# Antibody replacements against a molybdopterin synthase sulfur carrier subunit

The target was the molybdopterin synthase sulfur carrier subunit from a Euryarchaeota archaeon.

Target sequence: MAHVKVLLFGPLAEAYGNSESIQEIEEGFNANQLLTKMGLSEWKKKGLRCAINQNFSNFDELLKEGDEVVFLTPVSGG

Starting antibody Fv, numbered sequentially along each chain: VH: EVQLVQSGAEVKKPGASVKVSCKASGYSSTMLYAYWVRQAPGQGLEWIGEIDSEDGSTNFNEKFKSRATLTVDTSTSTAYLELSSLRSEDTAVYYCARGLWFAYWGQGTLVTVSS VL: DIQMTQSPSSLSASVGDRVTITCKASQNVYKLLAWFQQKPGKAPKGLIYSASRLQSGVPSRFSGSGSGTDFTLTISSLQPEDFATYYCQQIYSITWTFGQGTKVEIK

In silico complex, binder last:
């Protein structure tokens, strides 16, 4: 098992119930699987962005012990 | 370590165009969004726009939307800003940036627009 | 666009002083706020992300606080290398607006 820190903001944090959490995940999890575990996968339809250790990443990127994962939905100006 | 290296300084006349490049290298060179920011002499930071390097979609500060073009060459990990119809008030240092918190910055490219 | 207003626009301080800079957003940006340091002729450098989290390698004398619309950057004991211009930036809404900057000068 690996542990990752997850940061959420705004409506996403409200939907989850916490803006910060530590998630215990199976080895080889990617960001998609983490999102599903957290009950947030429907947010992908709303322009969700994922960053791992401050780097924007696609959702297929594998997670490892100690990663900091951010999910957020920037408000579009365009 | 991620590095962003920009093209060299440019001197342009009013009405011309300039194209600034920003090459990413290092472990995280596959970062999805490239940001462009400028800073006029003695002034603050002004966001120009961004490009998603995977699908080419863009968002712009409305001030620049009609004159700015953003592109990415994924084979060379290089982002480009082209600004057309230059005016003297476009004299600035142009920066590229990447990462969620704008964590990575290029060294800046001075563009001087003078008659 | 979300306006970000910093206070003060400039200040003079001595080595060892406690320095406080504020940043006010025109609407709720939650904790989607970053602070940057910029020295003359150099690109901005990240100091604080997510309102209060230190970027890697940033000295612990730097701290950030706040959420919503009111944010503070504090330097607990100013050092010679801290004389610079500081910017806040909201990361909640495109166009990712910066504050106008706060110049910290040697007294």
């Amino acid at each position: 098992m690996a542990h990752v820190k997850v940061l959420l903001f705004g409506p996403l944090a409200e939907a989850y119930g916490n803006s910060e959490s530590i998630q215990e995940i199976e080895e080889g999890f990617n960001a998609n699987q983490l999102l599903t575990k957290m009950g947030l996968s429907e947010w992908k339809k709303k322009g969700l962005r994922c960053a791992i250790n401050q780097n924007f990443s696609n959702f297929d990127e594998l997670l490892k012990e100690g990663d900091e994962v951010v999910f957020l939905t920037p408000v579009s100006g365009g | 370590e991620v590095q962003l290296v920009q093209s060299g300084a440019e001197v342009k006349k009013p009405g011309a165009s300039v194209k600034v490049s920003c090459k990413a290298s290092g472990y995280s060179s596959t970062m999805l969004y490239a940001y462009w920011v400028r800073q006029a002499p003695g002034q603050g930071l002004e966001w120009i726009g961004e490009i998603d390097s995977e699908d080419g979609s863009t968002n712009f500060n409305e001030k620049f939307k009609s004159r700015a073009t953003l592109t990415v060459d994924t084979s060379t990990s290089t982002a480009y800003l082209e600004l057309s119809s230059l005016r003297s008030e476009d004299t600035a240092v142009y920066y590229c940036a990447r990462g969620l918190w704008f964590a990575y910055w290029g060294q800046g490219t001075l563009v001087t627009v003078s008659s | 666009d979300i306006q970000m207003t910093q206070s003060p626009s400039s200040l003079s301080a001595s080595v060892g002083d406690r320095v406080t800079i504020t940043c006010k957003a025109s609407q709720n940006v939650y904790k989607l706020l970053a602070w940057f340091q910029q020295k003359p002729g150099k690109a901005p450098k990240g100091l604080i992300y997510s309102a209060s989290r230190l970027q890697s390698g940033v000295p612990s004398r730097f701290s950030g606080s706040g959420s919503g619309t009111d944010f503070t950057l504090t330097i607990s004991s100013l050092q010679p290398e801290d004389f610079a211009t500081y910017y806040c930036q909201q990361i909640y809404s495109i166009t990712w607006t910066f504050g106008q900057g706060t110049k910290v000068e040697i007294k």

Nothing was measured in a lab: the structures were predictions, and every effect was judged from a computed assessment of the interface.

## CDR-H1 and CDR-L1

The first round, heavy-chain L32D, was predicted to impair binding. Leu32 in CDR-H1 had rested against the target's Phe56, Ser57 and Asn58, and with aspartate the complex could not be modelled confidently. A short, charged side chain was probably a poor cover for a phenyl ring.

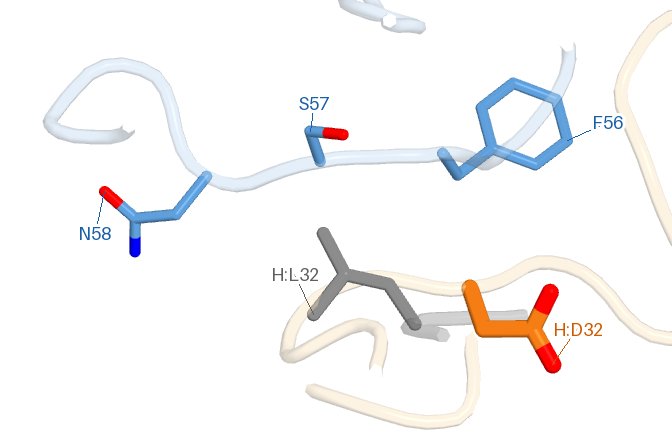
Heavy-chain L32D beside target Phe56, Ser57 and Asn58, with the old side chain gray, the new one orange and target residues blue. These views use one predicted model apiece and draw its polar contacts as dashes; the text goes by what most predictions agree on, which may be fewer bonds.

With light-chain Y30K, computed binding went down sharply. Tyr30 in CDR-L1 had lain against the target's Gly10, whereas the lysine variant had no reliable placement. Glycine leaves the backbone exposed, which may suit a flat ring better than a flexible, charged chain.

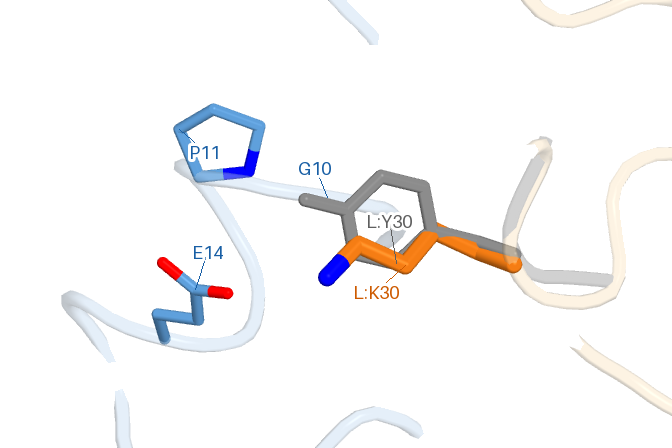
Light-chain Y30K, overlaid on the earlier pose, near target Gly10, Pro11 and Glu14.

Heavy-chain S28P brought a predicted gain and became the current lead. Ser28 had made no consistent contact, and proline only grazed the target's Asn55. That hardly explained the gain, though proline's restricted backbone may have steadied CDR-H1.

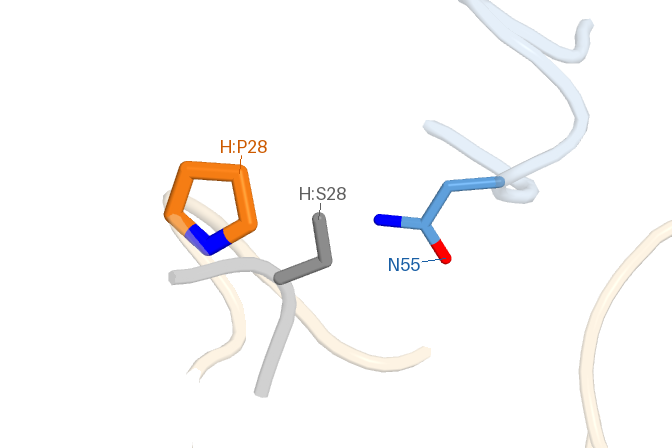
Heavy-chain S28P near target Asn55, with the old binder overlaid on the new pose.

## CDR-H3 and the light-chain loops around target Phe9

Heavy-chain W101R was far inferior to the current lead by the score. Trp101 in CDR-H3 had packed against the target's Phe9 and Gln54, and no dependable pose emerged with arginine. Putting a charge in place of an aromatic ring probably disrupted the packing around Phe9.

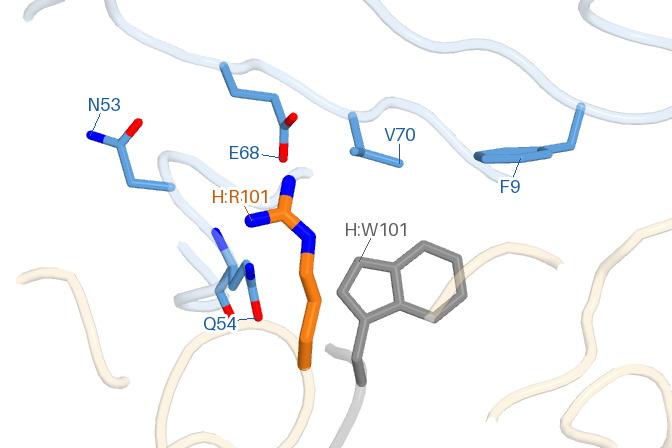
Heavy-chain W101R, overlaid on the earlier pose, with target Phe9, Asn53, Gln54, Glu68 and Val70.

Predicted affinity was much lower after light-chain S50N. Ser50 in CDR-L2 had only brushed the target's Phe9, and the asparagine variant could not be placed with confidence. So light a contact explained little, but there may have been no room for a larger side chain.

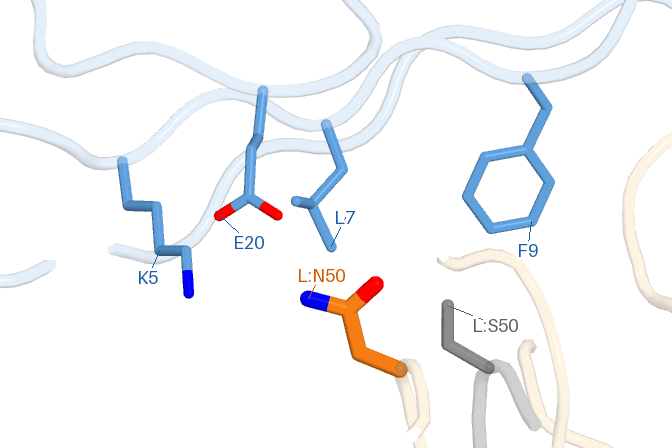
Light-chain S50N with target Lys5, Leu7, Phe9 and Glu20.

The next round, heavy-chain G99L, gave a predicted loss. Gly99 had just reached the target's Gln54 and Phe56, while leucine packed against Gln54 and Asn55, and new polar contacts appeared elsewhere. However, heavy-chain Leu100 lost target Ala51 and Val70, and heavy-chain Trp101 lost Phe9. The added bulk seemed to shift CDR-H3 at a cost the new contacts did not repay.

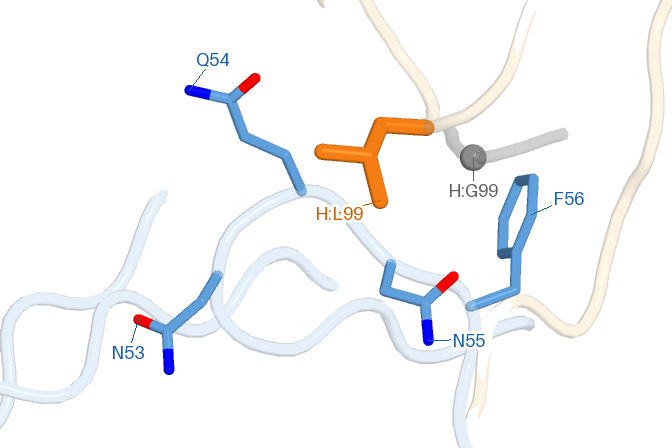
Heavy-chain G99L with target Asn53, Gln54, Asn55 and Phe56.

Heavy-chain M31Y and L100A, combined with light-chain R53K, produced a large predicted loss. Met31 had lacked a stable contact. Leu100 had touched the target's Ala51, Phe56, Val70 and Leu72 and made a backbone hydrogen bond with Gln54, while Arg53 had packed on target Leu7 and formed a salt bridge with Glu20. The variant's pose was uncertain, and no single replacement could be blamed.

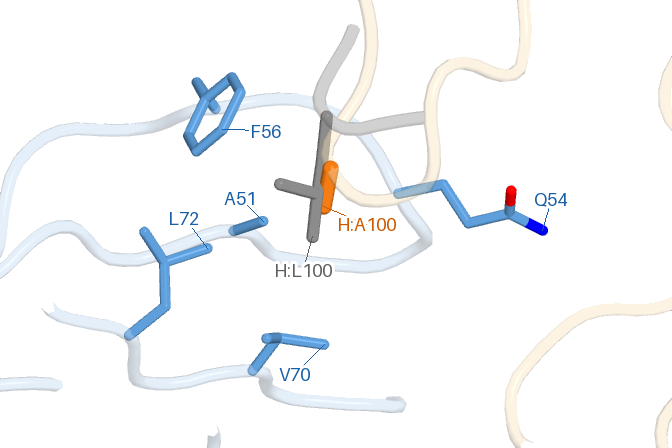
Heavy-chain L100A with target Ala51, Gln54, Phe56, Val70 and Leu72.

Light-chain Y30M was predicted to impair binding severely. Methionine left tyrosine's place on target Gly10 and met Ala13 and Ser19 instead. Light-chain Lys31 also lost target Phe9, Arg53 lost Leu7, and Tyr92 lost its backbone hydrogen bond to Val75. A ring at position 30 may have helped seat the whole light chain.

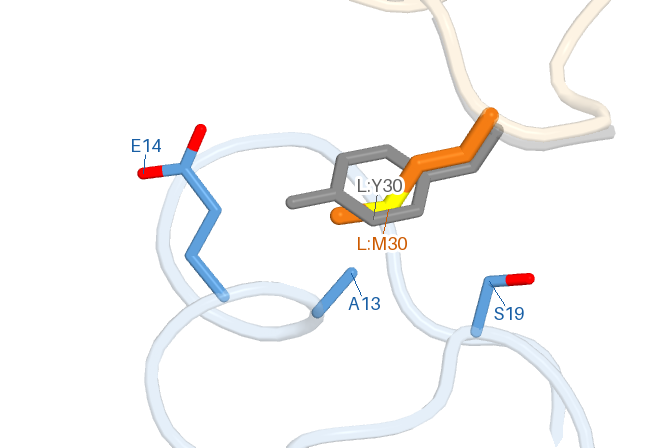
Light-chain Y30M near target Ala13, Glu14 and Ser19, with the old binder overlaid on the new pose.

Computed binding fell steeply with light-chain S50R. Serine's slight contact with target Phe9 gave way to an unreliable model, despite the target glutamates nearby. Together with the asparagine result, this suggested that position 50 needed to stay small.

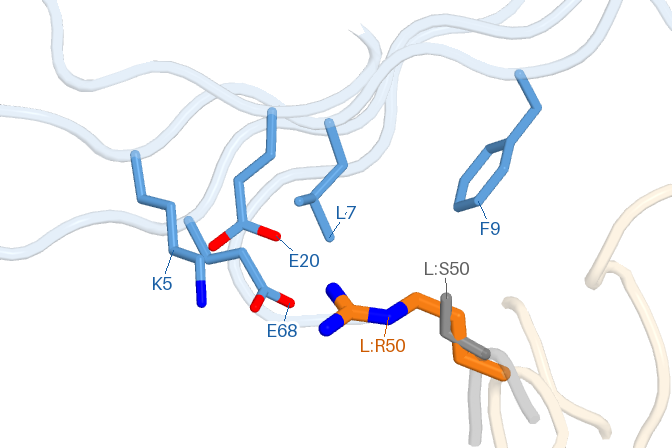
Light-chain S50R with target Lys5, Leu7, Phe9, Glu20 and Glu68.

For light-chain R53M, predicted affinity was far lower. Arg53 in CDR-L2 had lain on the target's Leu7 and paired with Glu20, although it also sat near the like charge of Lys5. Methionine yielded no trustworthy pose, so the salt bridge probably mattered more than relieving that repulsion.

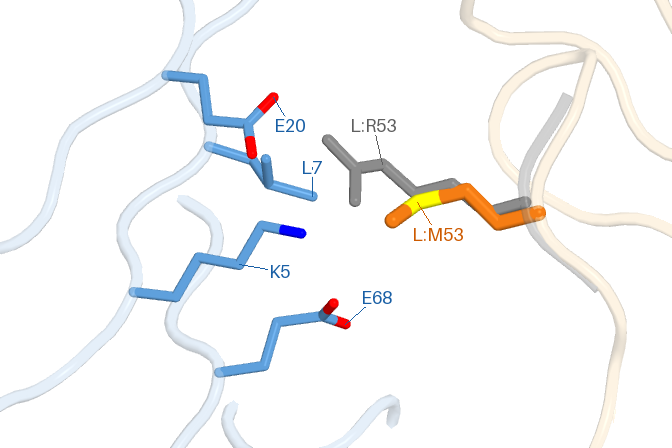
Light-chain R53M with target Lys5, Leu7, Glu20 and Glu68.

## CDR-L3 and the aromatic contacts of CDR-H1 and CDR-L1

Light-chain Y92P was inferior by the score. Proline still touched the target's Val75 but lacked the backbone hydrogen bond Tyr92 had made to it. Light-chain Ile94 lost its own backbone bond to Val75, and Trp96 came off target Pro74. Proline likely bent CDR-L3 out of the shape needed for this pairing.

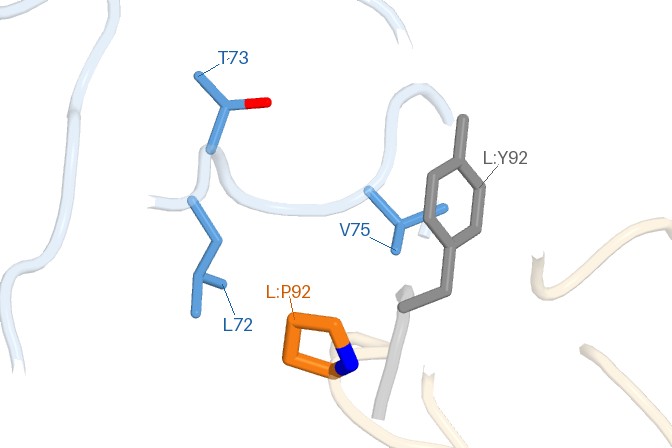
Light-chain Y92P with target Leu72, Thr73 and Val75.

A round combining heavy-chain Y35F with light-chain Y30H and L32M left computed binding about the same, and the current lead stayed. Phe35 kept tyrosine's contact with target Phe56, Met32 kept leucine's with Phe9, and His30 touched Gly10 more lightly than tyrosine had. The set largely preserved side-chain character, although opposing effects could have cancelled.

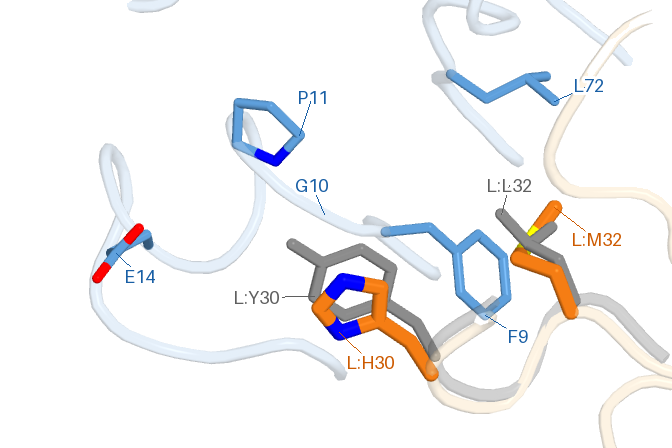
Light-chain L32M and Y30H with target Phe9, Gly10, Pro11, Glu14 and Leu72.

Heavy-chain Y33Q lowered predicted affinity. Tyr33 had hydrogen-bonded to the target's Arg49 and packed against both Arg49 and Phe56, whereas glutamine kept only Phe56. CDR-L3 gained some packing on target Val75 but lost hydrogen bonds to it, along with the Pro74 contact. Tyrosine apparently suited this spot by offering both a ring and a hydroxyl.

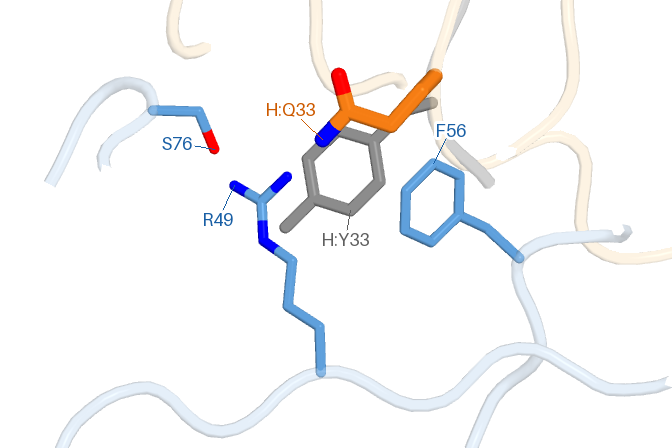
Heavy-chain Y33Q with target Arg49, Phe56 and Ser76.

## CDR-H3 and the surrounding loops

Heavy-chain W101F with light-chain R53K and W96F gave a large predicted gain, and all three entered the current lead. Phe101 touched the target's Phe9 and Gln54 more lightly than tryptophan had, Lys53 kept arginine's contacts with Leu7 and Glu20, and Phe96 stayed on Pro74. Heavy-chain Leu100 added packing on target Gln54. Smaller side chains of the same chemistry may have fitted together better, but the contacts did not show which deserved credit.

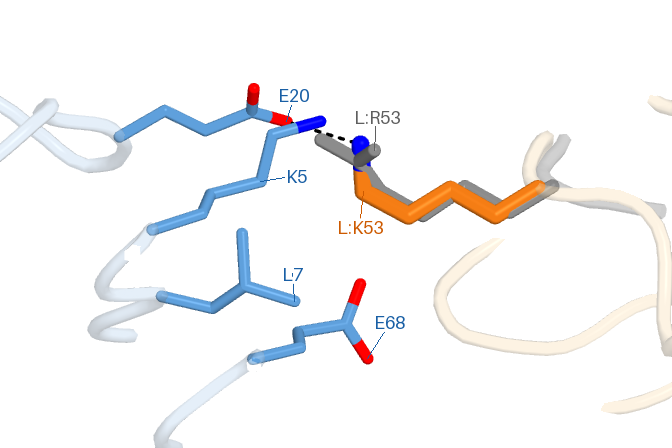
Light-chain R53K with target Lys5, Leu7, Glu20 and Glu68.

Heavy-chain P28Y and F101W, together with light-chain Y30H, sent computed binding far down. Tyr28 pressed more closely on target Asn55, and Trp101 on Phe9 and Gln54, while His30 loosened the Gly10 contact and light-chain Lys31 lost Phe9. The round overwrote two replacements from earlier gains, so the cause could not be isolated.

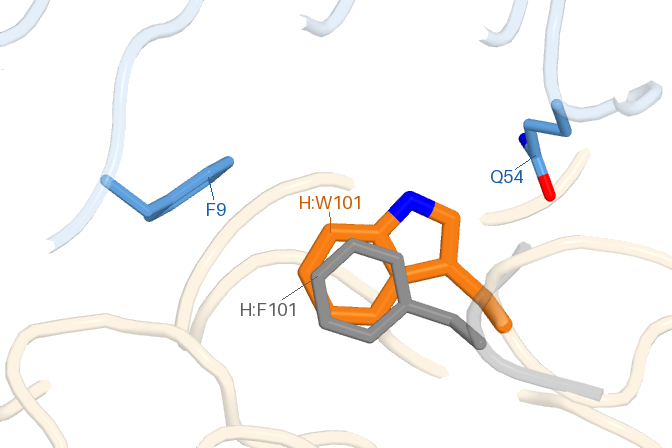
Heavy-chain F101W with target Phe9 and Gln54.

The combination of heavy-chain P28H with light-chain K31F and I94E was far inferior by the score. His28 grazed target Asn55 as proline had, and Phe31 added Ser19 to lysine's Phe9 contact. Glu94 kept isoleucine's backbone bond to target Val75, gained a hydrogen bond to Ser76 and packed more widely. Yet light-chain Ser93 lost its bond to Val75, and Phe96 lost Pro74. Those losses, or the removal of proline, may have outweighed the additions.

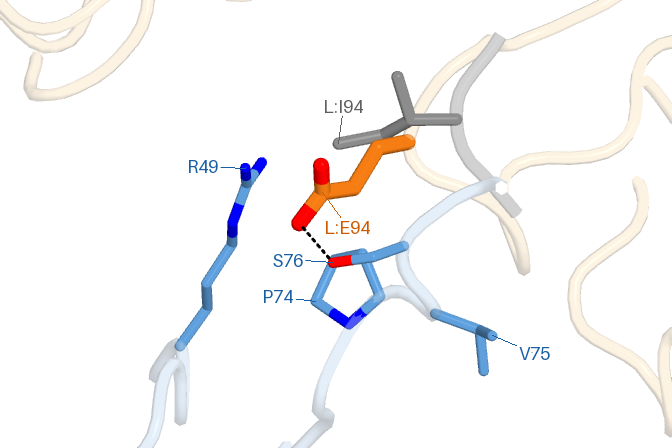
Light-chain I94E with target Arg49, Pro74, Val75 and Ser76.

On its own, heavy-chain L100A was predicted to improve binding, and it joined the current lead. Alanine gave up the target's Ala51, Val70 and Leu72 but kept Phe56, Gln54 and the backbone bond to Gln54. Meanwhile, heavy-chain Phe101 settled against target Phe9 and heavy-chain Leu32 against Asn58, suggesting that the smaller residue let its neighbors move in. The earlier combination containing L100A, made on a different background, had therefore been a poor guide to this replacement.

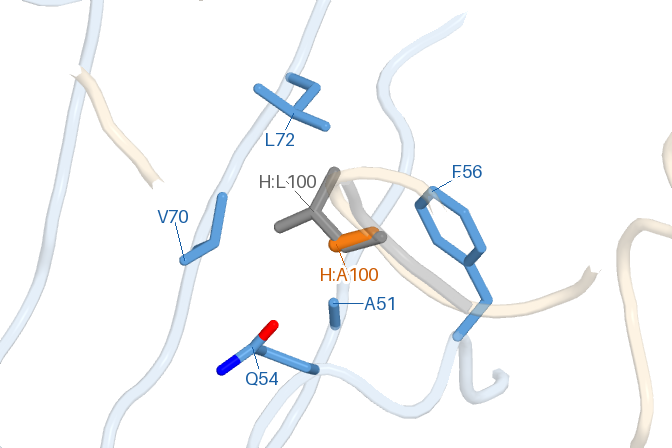
Heavy-chain L100A with target Ala51, Gln54, Phe56, Val70 and Leu72.

Heavy-chain F101S caused a large predicted loss. Phe101 had packed against the target's Phe9, and serine left the binding pose unresolved. As with arginine, the likely problem was the missing aromatic ring.

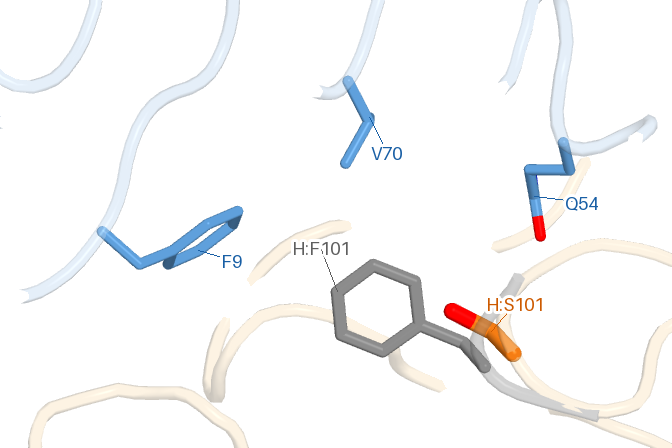
Heavy-chain F101S, overlaid on the earlier pose, with target Phe9, Gln54 and Val70.

## What this target wants from a binder

The best design overall carried heavy-chain S28P, L100A and W101F with light-chain R53K and W96F. Its interface was modelled confidently, and it was far superior to the start by the score.

Final sequences: VH: EVQLVQSGAEVKKPGASVKVSCKASGYPSTMLYAYWVRQAPGQGLEWIGEIDSEDGSTNFNEKFKSRATLTVDTSTSTAYLELSSLRSEDTAVYYCARGAFFAYWGQGTLVTVSS VL: DIQMTQSPSSLSASVGDRVTITCKASQNVYKLLAWFQQKPGKAPKGLIYSASKLQSGVPSRFSGSGSGTDFTLTISSLQPEDFATYYCQQIYSITFTFGQGTKVEIK

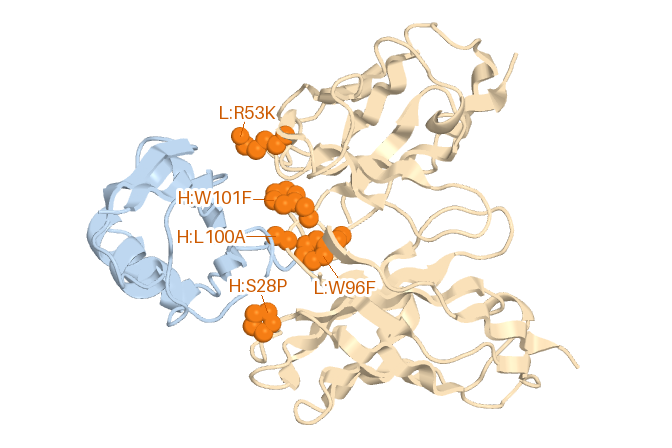
The final complex, with the target pale blue, the binder pale orange and side chains that differ from the start as orange spheres.

The predictions favored nonpolar cover for two target phenylalanines. Phe9 was met by an aromatic residue at heavy-chain 101 and by light-chain Lys31, Leu32 and a small Ser50. Phe56 was met by heavy-chain Leu32, Tyr33 and a ring at 35. They also favored compact heavy-chain Gly99 and Ala100, proline at heavy-chain 28, and a ring at light-chain 30 over target Gly10.

The favored polar contacts were a positive charge at light-chain 53 facing target Glu20, heavy-chain Tyr33 and the untested Glu50 engaging target Arg49, and backbone hydrogen bonds from CDR-H3 to Gln54 and from CDR-L3 to Val75.

The predictions argued against aspartate at heavy-chain 32, losing the ring at heavy-chain 33 or 101 or light-chain 30, enlarging heavy-chain 99 or light-chain 50, neutralizing light-chain 53, and proline at light-chain 92. Preserving the chemistry of existing contacts generally fared better in the models than adding bulk to make new ones.